The target is a YbaB/EbfC family nucleoid-associated protein from Glycomyces.

Target sequence: MSEDSAEEMRGKAKAIERIAVELRAEAISEGGAVRVVAGAADSIWELDLRLNAFELSGVELGELIVETIKDANRKAGAEMAEQAGQIMGREISPESFDGTPERIEREEEQR

Starting nanobody, numbered sequentially along the chain: QVQLVESGGGLVQAGDSLRLSCAASGRTLFIYSSGWFRQALGKEREFVAVINFSSGSTYYTDSVKGRFTISRDNAKNTVYLQMNSLKPEDTAVYYCARSLFNISGPLLEEELFFYWGQGTQVTVSS

The predicted pose of the binder on its target:
Amino acid sequence: MSEDSAEEMRGKAKAIERIAVELRAEAISEGGAVRVVAGAADSIWELDLRLNAFELSGVELGELIVETIKDANRKAGAEMAEQAGQIMGREISPESFDGTPERIEREEEQR
Amino acid sequence: QVQLVESGGGLVQAGDSLRLSCAASGRTLFIYSSGWFRQALGKEREFVAVINFSSGSTYYTDSVKGRFTISRDNAKNTVYLQMNSLKPEDTAVYYCARSLFNISGPLLEEELFFYWGQGTQVTVSS
């Protein structure tokens, strides 16, 4: 692999990692009762419950929250796949970003 | 950047076992999978195994199924390749690699792997 190819791959990796840090995806349950904003790596940034959420039983509301979180995670994966595909110049499936990745942060913390 | 270091290679006899390790250091936020490739003298580098970190799913090239097992230790940022029932045709330089994507299927393209180690030699004598 040439030095130019290696540099190009590093640039692609950096671009994809930047998207993963910045990406946010929103899901809203049917009826609007639950709103979740998710990011990459199973992060949850916002969970909003509207007044009509309290018309549900505790069990129903809990199930709706879990479903809405899953929907937000799926959207985040799909958006990652679309943008990564643009960077790679090929189709990248949403499953490429399912779940929680491994992080390597041993040498320093940044803000 | 991420640095990958393979270890555990060596000279063994047919039927023996070896365990390769791939330790990762440096900095990156999003690694979804790790794989092993190998290159025999005079041949192109070929896929051996991959593990997806979130699902735990693994895939292997046909010639190593049932003999090789890929695994990881989350606490140590290390991925292993357990190689059992080794054959002379397993002789190669083994490279570990890491991807920012979950990888589905055993027909893997090297262009999907962004970080590579320097390789460790495995030699299996008859």
């Amino acid at each position: 692999m040439s030095e130019d190819s290696a540099e190009e791959m590093r640039g692609k990796a950096k671009a994809i990692e930047r998207i993963a840090v910045e990406l946010r995806a929103e899901a809203i349950s049917e009826g609007g009762a639950v709103r979740v904003v998710a990011g990459a790596a199973d992060s949850i940034w916002e969970l909003d419950l509207r007044l009509n959420a309290f018309e549900l039983s505790g069990v129903e509301l809990g199930e709706l929250i879990v479903e809405t979180i899953k929907d937000a995670n799926r959207k985040a994966g799909a958006e990652m796949a679309e943008q990564a595909g643009q960077i790679m110049g090929r189709e990248i499936s949403p499953e490429s970003f399912d779940g929680t990745p491994e992080r390597i942060e041993r040498e320093e913390e940044q803000r | 950047q991420v640095q990958l270091v393979e270890s555990g290679g060596g000279l063994v006899q047919a039927g023996d076992s070896l365990r390769l390790s791939c330790a990762a250091s440096g900095r990156t936020l999003f690694i979804y999978s790790s794989g092993w490739f190998r290159q025999a003298l005079g041949k192109e580098r070929e896929f051996v195994a991959v593990i997806n970190f979130s699902s735990g799913s693994t895939y292997y090239t046909d010639s190593v199924k049932g003999r090789f097992t890929i695994s990881r230790d989350n606490a140590k940022n290390t991925v292993y390749l357990q190689m059992n029932s080794l054959k002379p045709e397993d002789t190669a330089v083994y490279y570990c690699a890491r991807s920012l994507f979950n990888i589905s299927g055993p027909l893997l393209e090297e262009e999907l792997f962004f970080y590579w180690g320097q390789g460790t030699q495995v030699t299996v004598s008859s």

All structures and binding outcomes here are computed predictions, and none has been measured.

## Variant 1: E111D

Binder E111, in CDR3, forms a salt bridge with target R90. Where E111D is made, predicted affinity climbs, and the variant becomes the baseline. Aspartate keeps the bridge, so the shorter side chain may hold the same charge in place with less flexibility to lose.

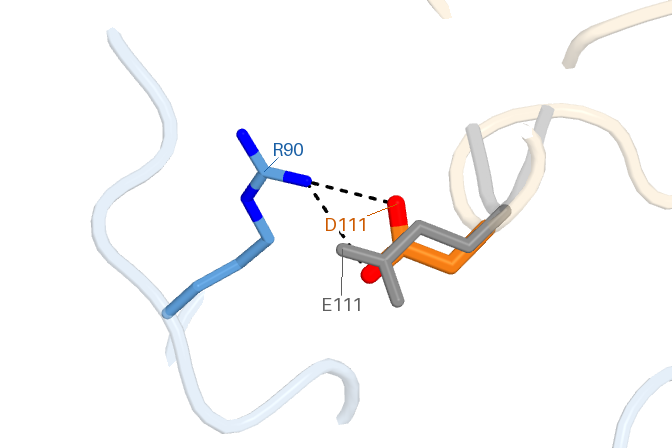
E111D beside target R90, with the old side chain gray, the new one orange and the target blue. The close-ups each come from a single predicted structure, whose polar contacts are dashed; some don't hold up in repeat predictions, and the text doesn't count them.

## Variant 2: G26E

Binder G26, in CDR1, grazes target I104 and E105. The predicted affinity class for G26E is severely compromised. Glutamate finds no steady partner, binder T28 loses its backbone hydrogen bond and packing with target I104, and binder F53 leaves target E102. Replacing a flexible glycine may reshape CDR1 unfavorably in this background.

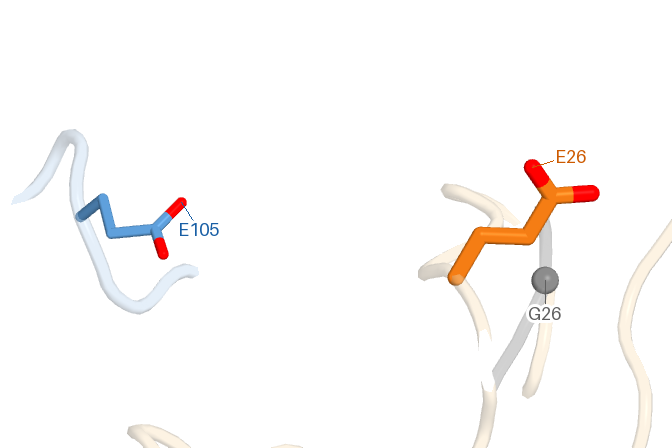
G26E near target E105.

## Variant 3: F53A+L107N+F114H

Binder F53 in CDR2 rests against target E102. In CDR3, L107 has no steady contact, while F114 covers target M9, K12, A13, I16 and M88. Modelled affinity following these substitutions turns out higher, and all three join the baseline.

A53 only brushes target T100 and E102, N107 stays free, and H114 keeps target M9, A13 and M88. Binder F30 leaves target P101, but new hydrogen bonds link binder G26 and A75 to target R106, and binder N77 to target E102. Smaller side chains may let this target loop settle closer, though no single substitution can be credited.

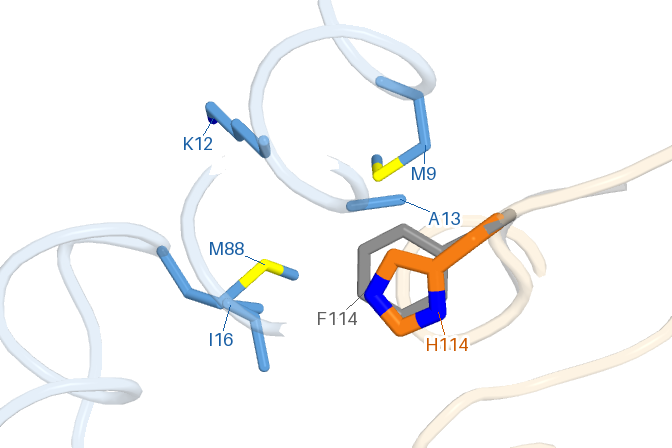
F114H among target M9, K12, A13, I16 and M88.

## Variant 4: F30Y+F101W

Binder F30 in CDR1 contacts target E17, A20, V21 and A41, while F101 in CDR3 sits among target I16, A84, M88, I92, S96 and F97. In a word, the prediction is worse, and by a wide margin. The variant has no reliable bound arrangement. Both rings occupy largely nonpolar sites, which may lack room for an added hydroxyl or a larger indole.

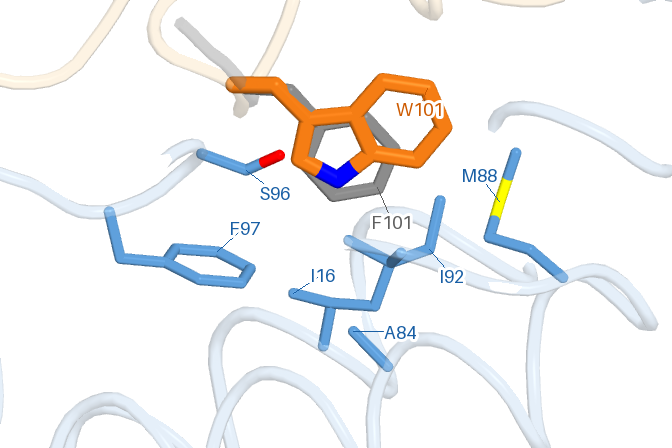
F101W, laid onto the baseline's pose, among target I16, A84, M88, I92, S96 and F97.

## Variant 5: G26E+L29R

In CDR1, binder G26 now shares a backbone hydrogen bond with target R106, and L29 lies against target R103. Where G26E+L29R is made, predicted affinity rises, and the pair enters the baseline.

E26 has no steady contact, and R29 only skims target E17 and V21. Binder T28 releases target E17 and I104, while binder Y32 gains target T100 and framework R72 forms a salt bridge with target E102. The benefit may come from this rearrangement. G26E was harmful alone, so its effect appears to depend on L29R, the intervening substitutions, or both.

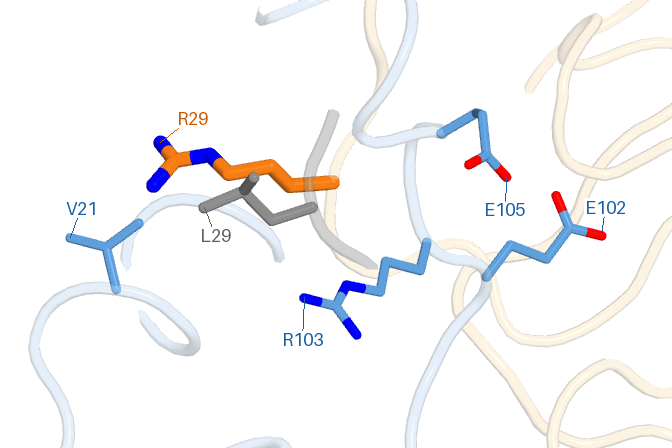
L29R with target V21, E102, R103 and E105.

## Variant 6: F30R+F101I

Binder F30 touches target A20, V21 and A41, and F101 fills its site between target I16 and F97. The computed affinity class for this pair is heavily compromised. R30 keeps target A20 and reaches P101 but gives up V21 and A41, while I101 loses target I16, A84 and I92. A charge on a nonpolar patch and an underfilled pocket are both plausible causes.

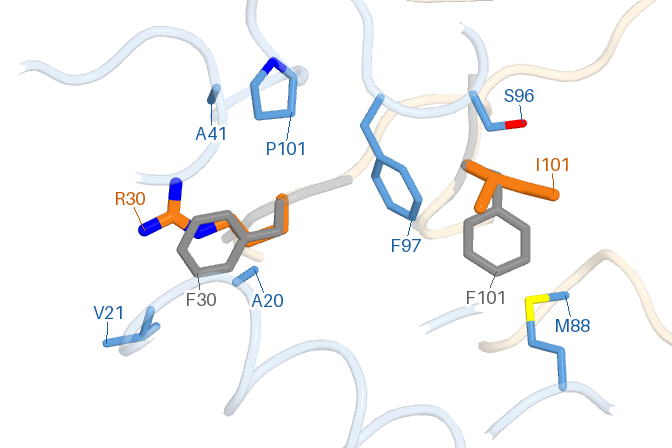
F101I and F30R with target A20, V21, A41, M88, S96, F97 and P101.

## Variant 7: F30S+N107D+E109P

Binder F30 covers target A20, V21 and A41. In CDR3, N107 grazes target R90 and E109 forms a salt bridge with it. Predicted affinity following these substitutions turns out much lower. S30 makes only glancing contacts, D107 has no steady partner, and P109 cannot pair with the arginine's charge. Losing nonpolar burial and a salt bridge together probably accounts for the drop.

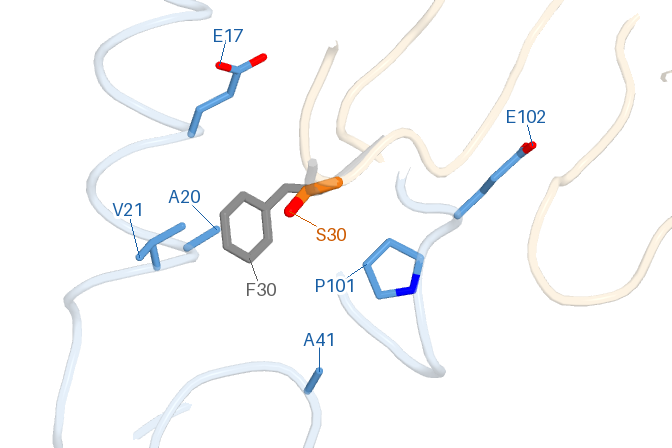
F30S with target E17, A20, V21, A41, P101 and E102.

## Variant 8: F30L+F113W

Binder F30 lies on target A20, V21 and A41, whereas F113 in CDR3 just reaches target M9. Summed up briefly, the prediction is far worse. L30 touches target E17 and A20 but misses V21 and A41, and W113 remains marginal. Hydrophobicity alone may not replace the ring's reach at position 30, although the bulky tryptophan could also contribute.

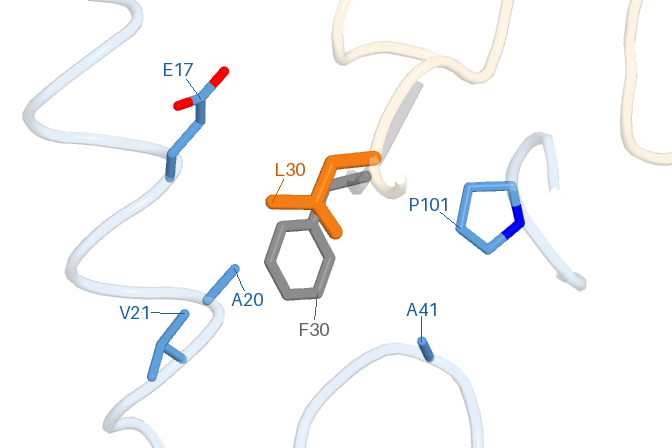
F30L with target E17, A20, V21, A41 and P101.

## Variant 9: Y32R+F101L

Binder Y32 in CDR1 lies against target F97, T100 and P101, and binder F101 occupies the neighboring nonpolar site. Where Y32R+F101L is made, expected affinity falls. R32 hydrogen-bonds to the backbone of target F97, D98 and G99 but loses T100, and L101 no longer reaches target I16 or A84. The new polar bonds apparently do not repay the lost packing.

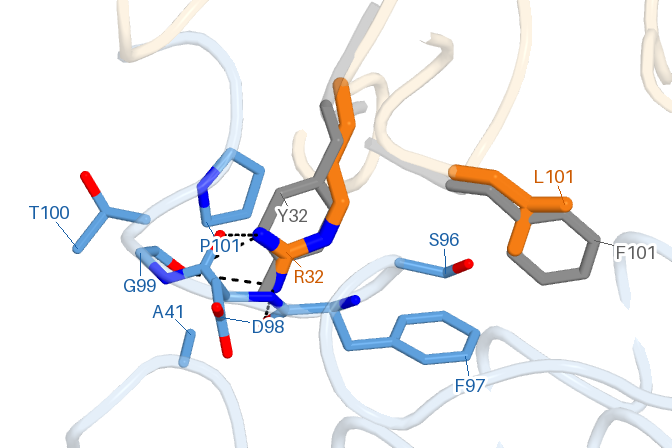
Y32R and F101L with target A41 and S96 through P101.

## Variant 10: A53G+N102L

Binder A53 touches target E102. Binder N102, in CDR3, pairs backbone to backbone with target S96 and hydrogen-bonds to the backbone of target D98. The predicted affinity class is severely compromised.

G53 loses its contact, and L102 keeps target S96 but has no side-chain amide to offer D98. The binder shifts, separating its I31 backbone from target E102 and its Y32 from target F97 and T100. Either original residue may help keep this target loop aligned.

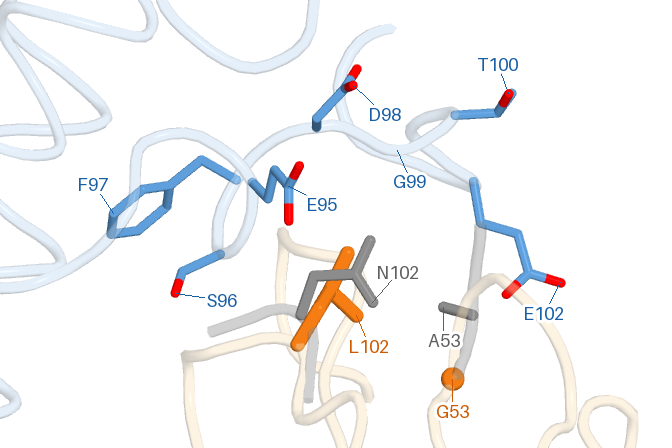
N102L and A53G with target E95 through T100 and E102.

## Variant 11: S54N+E109Y

Binder S54 in CDR2 sits against target G99, and E109 pairs with target R90. Modelled affinity following S54N+E109Y turns out lower. N54 retains the glycine contact, but Y109 only brushes the arginine. The lost charge pair is a plausible cause, even though binder D111 picks up a bridge to target R90.

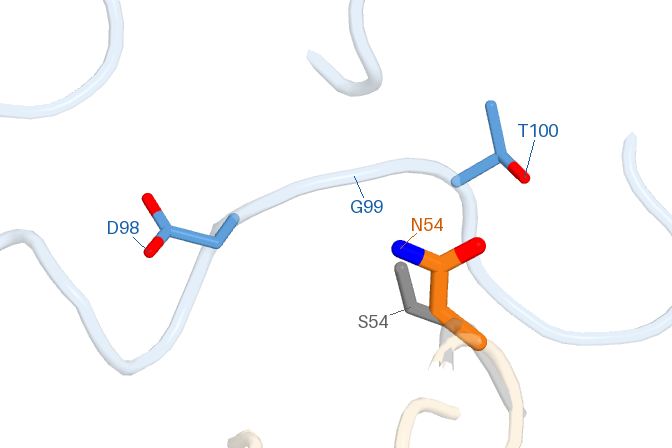
S54N beside target D98, G99 and T100.

## Variant 12: R29S+H114F

Binder R29 skims target E17 and V21, and H114 contacts target M9, A13 and M88. The short verdict on predicted binding is much worse. S29 stays peripheral, and F114 regains target K12 and I16. However, binder Y32 loses target T100, and binder A53 and R72 lose their packing with target E102. Broader contact on the helix may come at the target loop's expense, though the serine could equally be responsible.

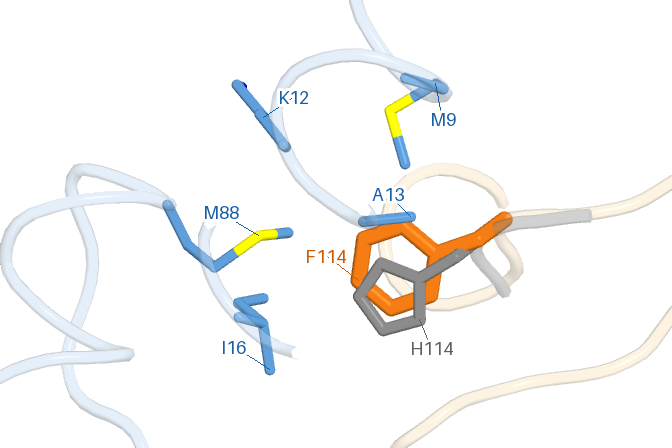
H114F among target M9, K12, A13, I16 and M88.

## Variant 13: N107L+F113V

Binder N107 and F113 lightly touch target R90 and M9, respectively. Where N107L+F113V is made, predicted affinity drops sharply. L107 has no steady partner, and V113 still grazes target M9. Farther away, binder Q1, Y32 and R72 lose packing with target R10, T100 and E102, respectively. The local contacts do not explain so large a loss.

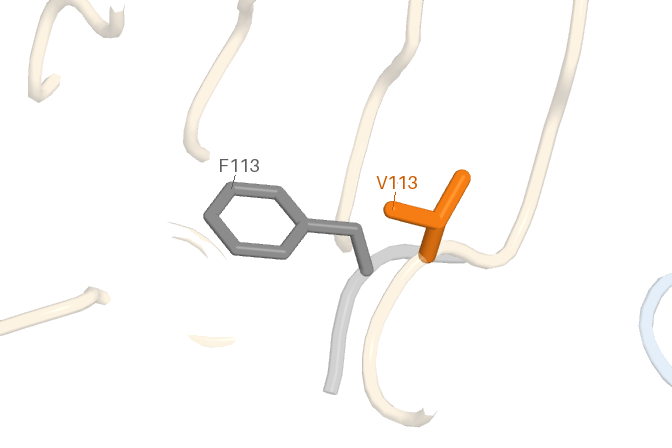
F113V, with no target residue close enough to be drawn.

## Variant 14: R27N+Y115V

Binder R27 in CDR1 grazes target E105, while Y115 in CDR3 rests on target R10 and A13 and hydrogen-bonds to E17. The computed affinity class is greatly compromised, and no dependable pose emerges. Valine has neither tyrosine's reach nor its hydroxyl, which makes it the likelier cause, but the pair does not isolate it.

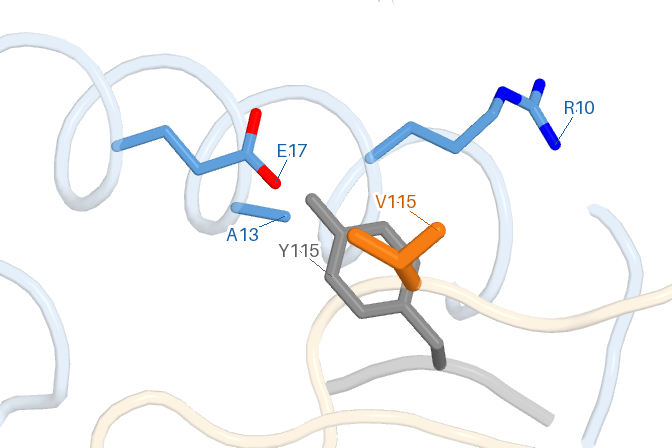
Y115V with target R10, A13 and E17.

## Variant 15: I31H+L100Y

Binder I31 in CDR1 lies against target E102 and shares a backbone hydrogen bond with it. L100 in CDR3 meets target A13, I16 and E17. Predicted affinity following I31H+L100Y turns out far lower, and the binder cannot be placed with confidence. Rigid, more polar rings may fit poorly where aliphatic side chains sat close to the target.

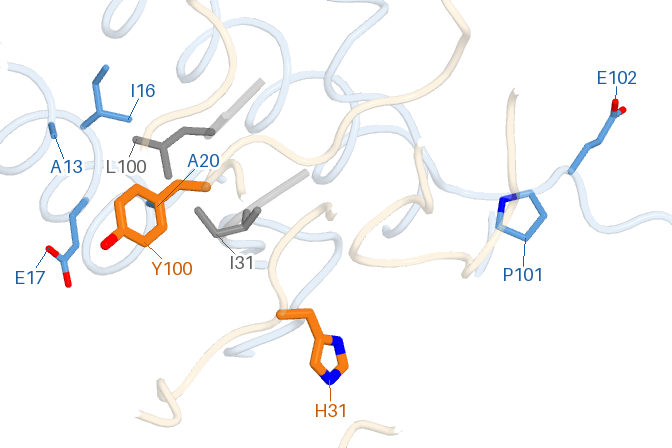
L100Y and I31H with target A13, I16, E17, A20, P101 and E102.

## Variant 16: A53L+E109G+H114F

Binder A53 touches target E102, E109 bridges to target R90, and H114 meets target M9, A13 and M88. Put briefly, the prediction is far worse.

F114 adds target I16, but L53 only skims target E102 and G109 has no steady contact. Binder R72 loses its salt bridge to target E102, and binder Y32 leaves target T100. As in variant 12, restoring F114 accompanies a looser hold on this loop, though added bulk at 53 and lost charge at 109 may also matter.

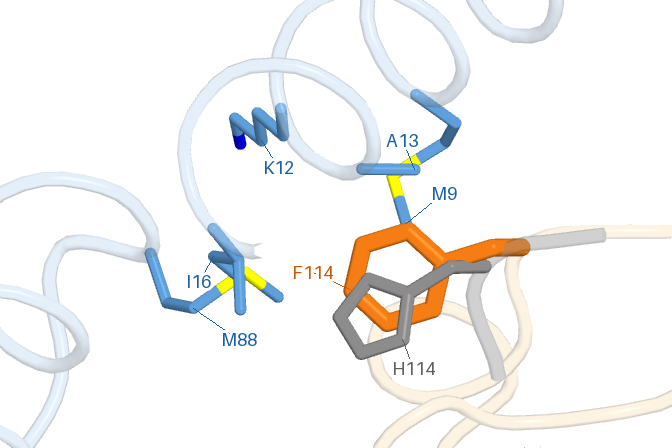
H114F with target M9, K12, A13, I16 and M88.

## Variant 17: S54K+N102S+N107T

Binder S54 touches target G99, N102 bonds to the backbone of target S96 and D98, and N107 grazes target R90. Where these substitutions are made, modelled affinity falls steeply.

K54 moves to target D98, T107 has no steady partner, and binder Y32 loses target T100. S102 keeps target S96 but, like leucine earlier, loses the bond to D98. This suggests that position 102 needs asparagine's length as well as its polarity.

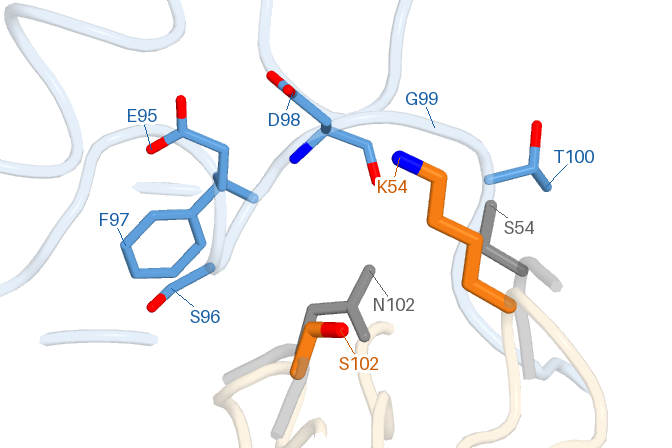
N102S and S54K with target E95 through T100.

## Variant 18: G105P+L112M

In CDR3, binder G105 has no steady target contact, and L112 leans on target R90. The predicted affinity class for G105P+L112M is improved, and both join the baseline.

M112 extends to target I92 while keeping R90, and P105 stays off the target. Binder Q1 gains a hydrogen bond to target R10, and binder N74 and N102 bond to the backbone of target R103 and E95, respectively. Proline may stiffen CDR3 while methionine adds nonpolar contact, but their shares cannot be separated.

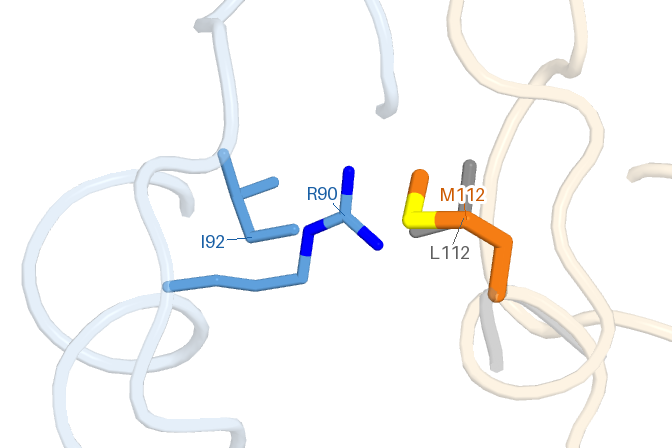
L112M beside target R90 and I92.

## Variant 19: R27Q+M112D

Binder R27 now rests on target I104, and M112 on target R90 and I92. In a word, the prediction is neutral, and the baseline stays.

Q27 keeps target I104 and bonds to the backbone of target E105. D112 gives up its packing for a salt bridge with target R90, while binder E109 loses its own, and binder Q1 and N74 lose their new hydrogen bonds. Gains and losses seem roughly to cancel.

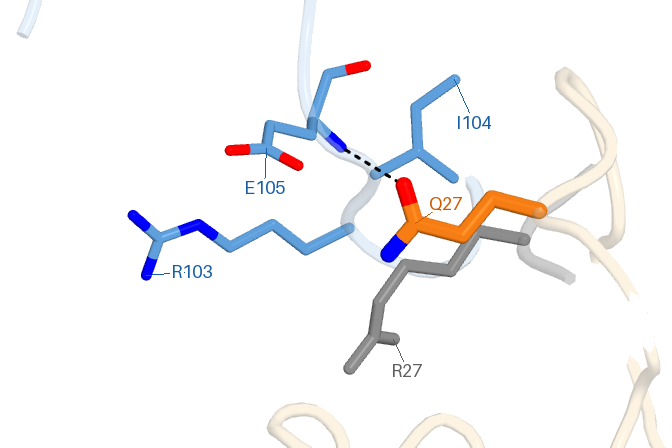
R27Q with target R103, I104 and E105.

## The resulting design

The best design is variant 18, which carries G26E+L29R+F53A+G105P+L107N+E111D+L112M+F114H. It is predicted to bind far better than the starting nanobody, and its interface is modelled with confidence.

Final sequence: QVQLVESGGGLVQAGDSLRLSCAASERTRFIYSSGWFRQALGKEREFVAVINASSGSTYYTDSVKGRFTISRDNAKNTVYLQMNSLKPEDTAVYYCARSLFNISPPNLEEDMFHYWGQGTQVTVSS

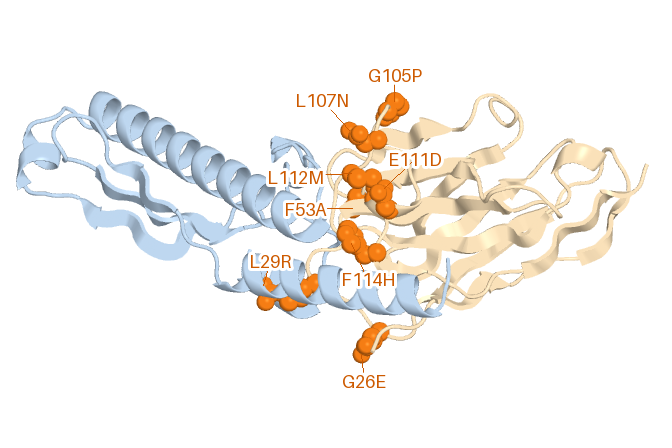
The final complex, with the target pale blue, the binder pale orange and side chains that differ from the start as orange spheres.

## What the predictions favor

Against the target's helices, the predictions favor closely fitted nonpolar side chains: binder F30 on target A20, V21 and A41, F101 in the site around target I16, M88 and F97, and L100 beside target A13. Binder Y115 adds a hydrogen bond to target E17. Every variant that changes one of these fares worse, although each also carries another substitution.

Along the target's S96 to E102 stretch, they favor backbone hydrogen bonds from binder I31, Y32 and N102, a small alanine at 53, and binder R72 and R98 paired with target E102. Around target R90, they favor the acidic binder residues E109 and D111, with N107 and M112 alongside. A further acid at 112 shows no net gain in the pair tested. Histidine at binder 114 and proline at 105 both belong to improved combinations.

The predictions argue against resizing either central phenylalanine, removing the amide at binder 102 or the charge at 109, and restoring phenylalanine at 114 for its extra contacts. They also suggest care at lightly contacting binder positions such as 26, 107 and 113, where substitutions can accompany large losses and altered contacts elsewhere.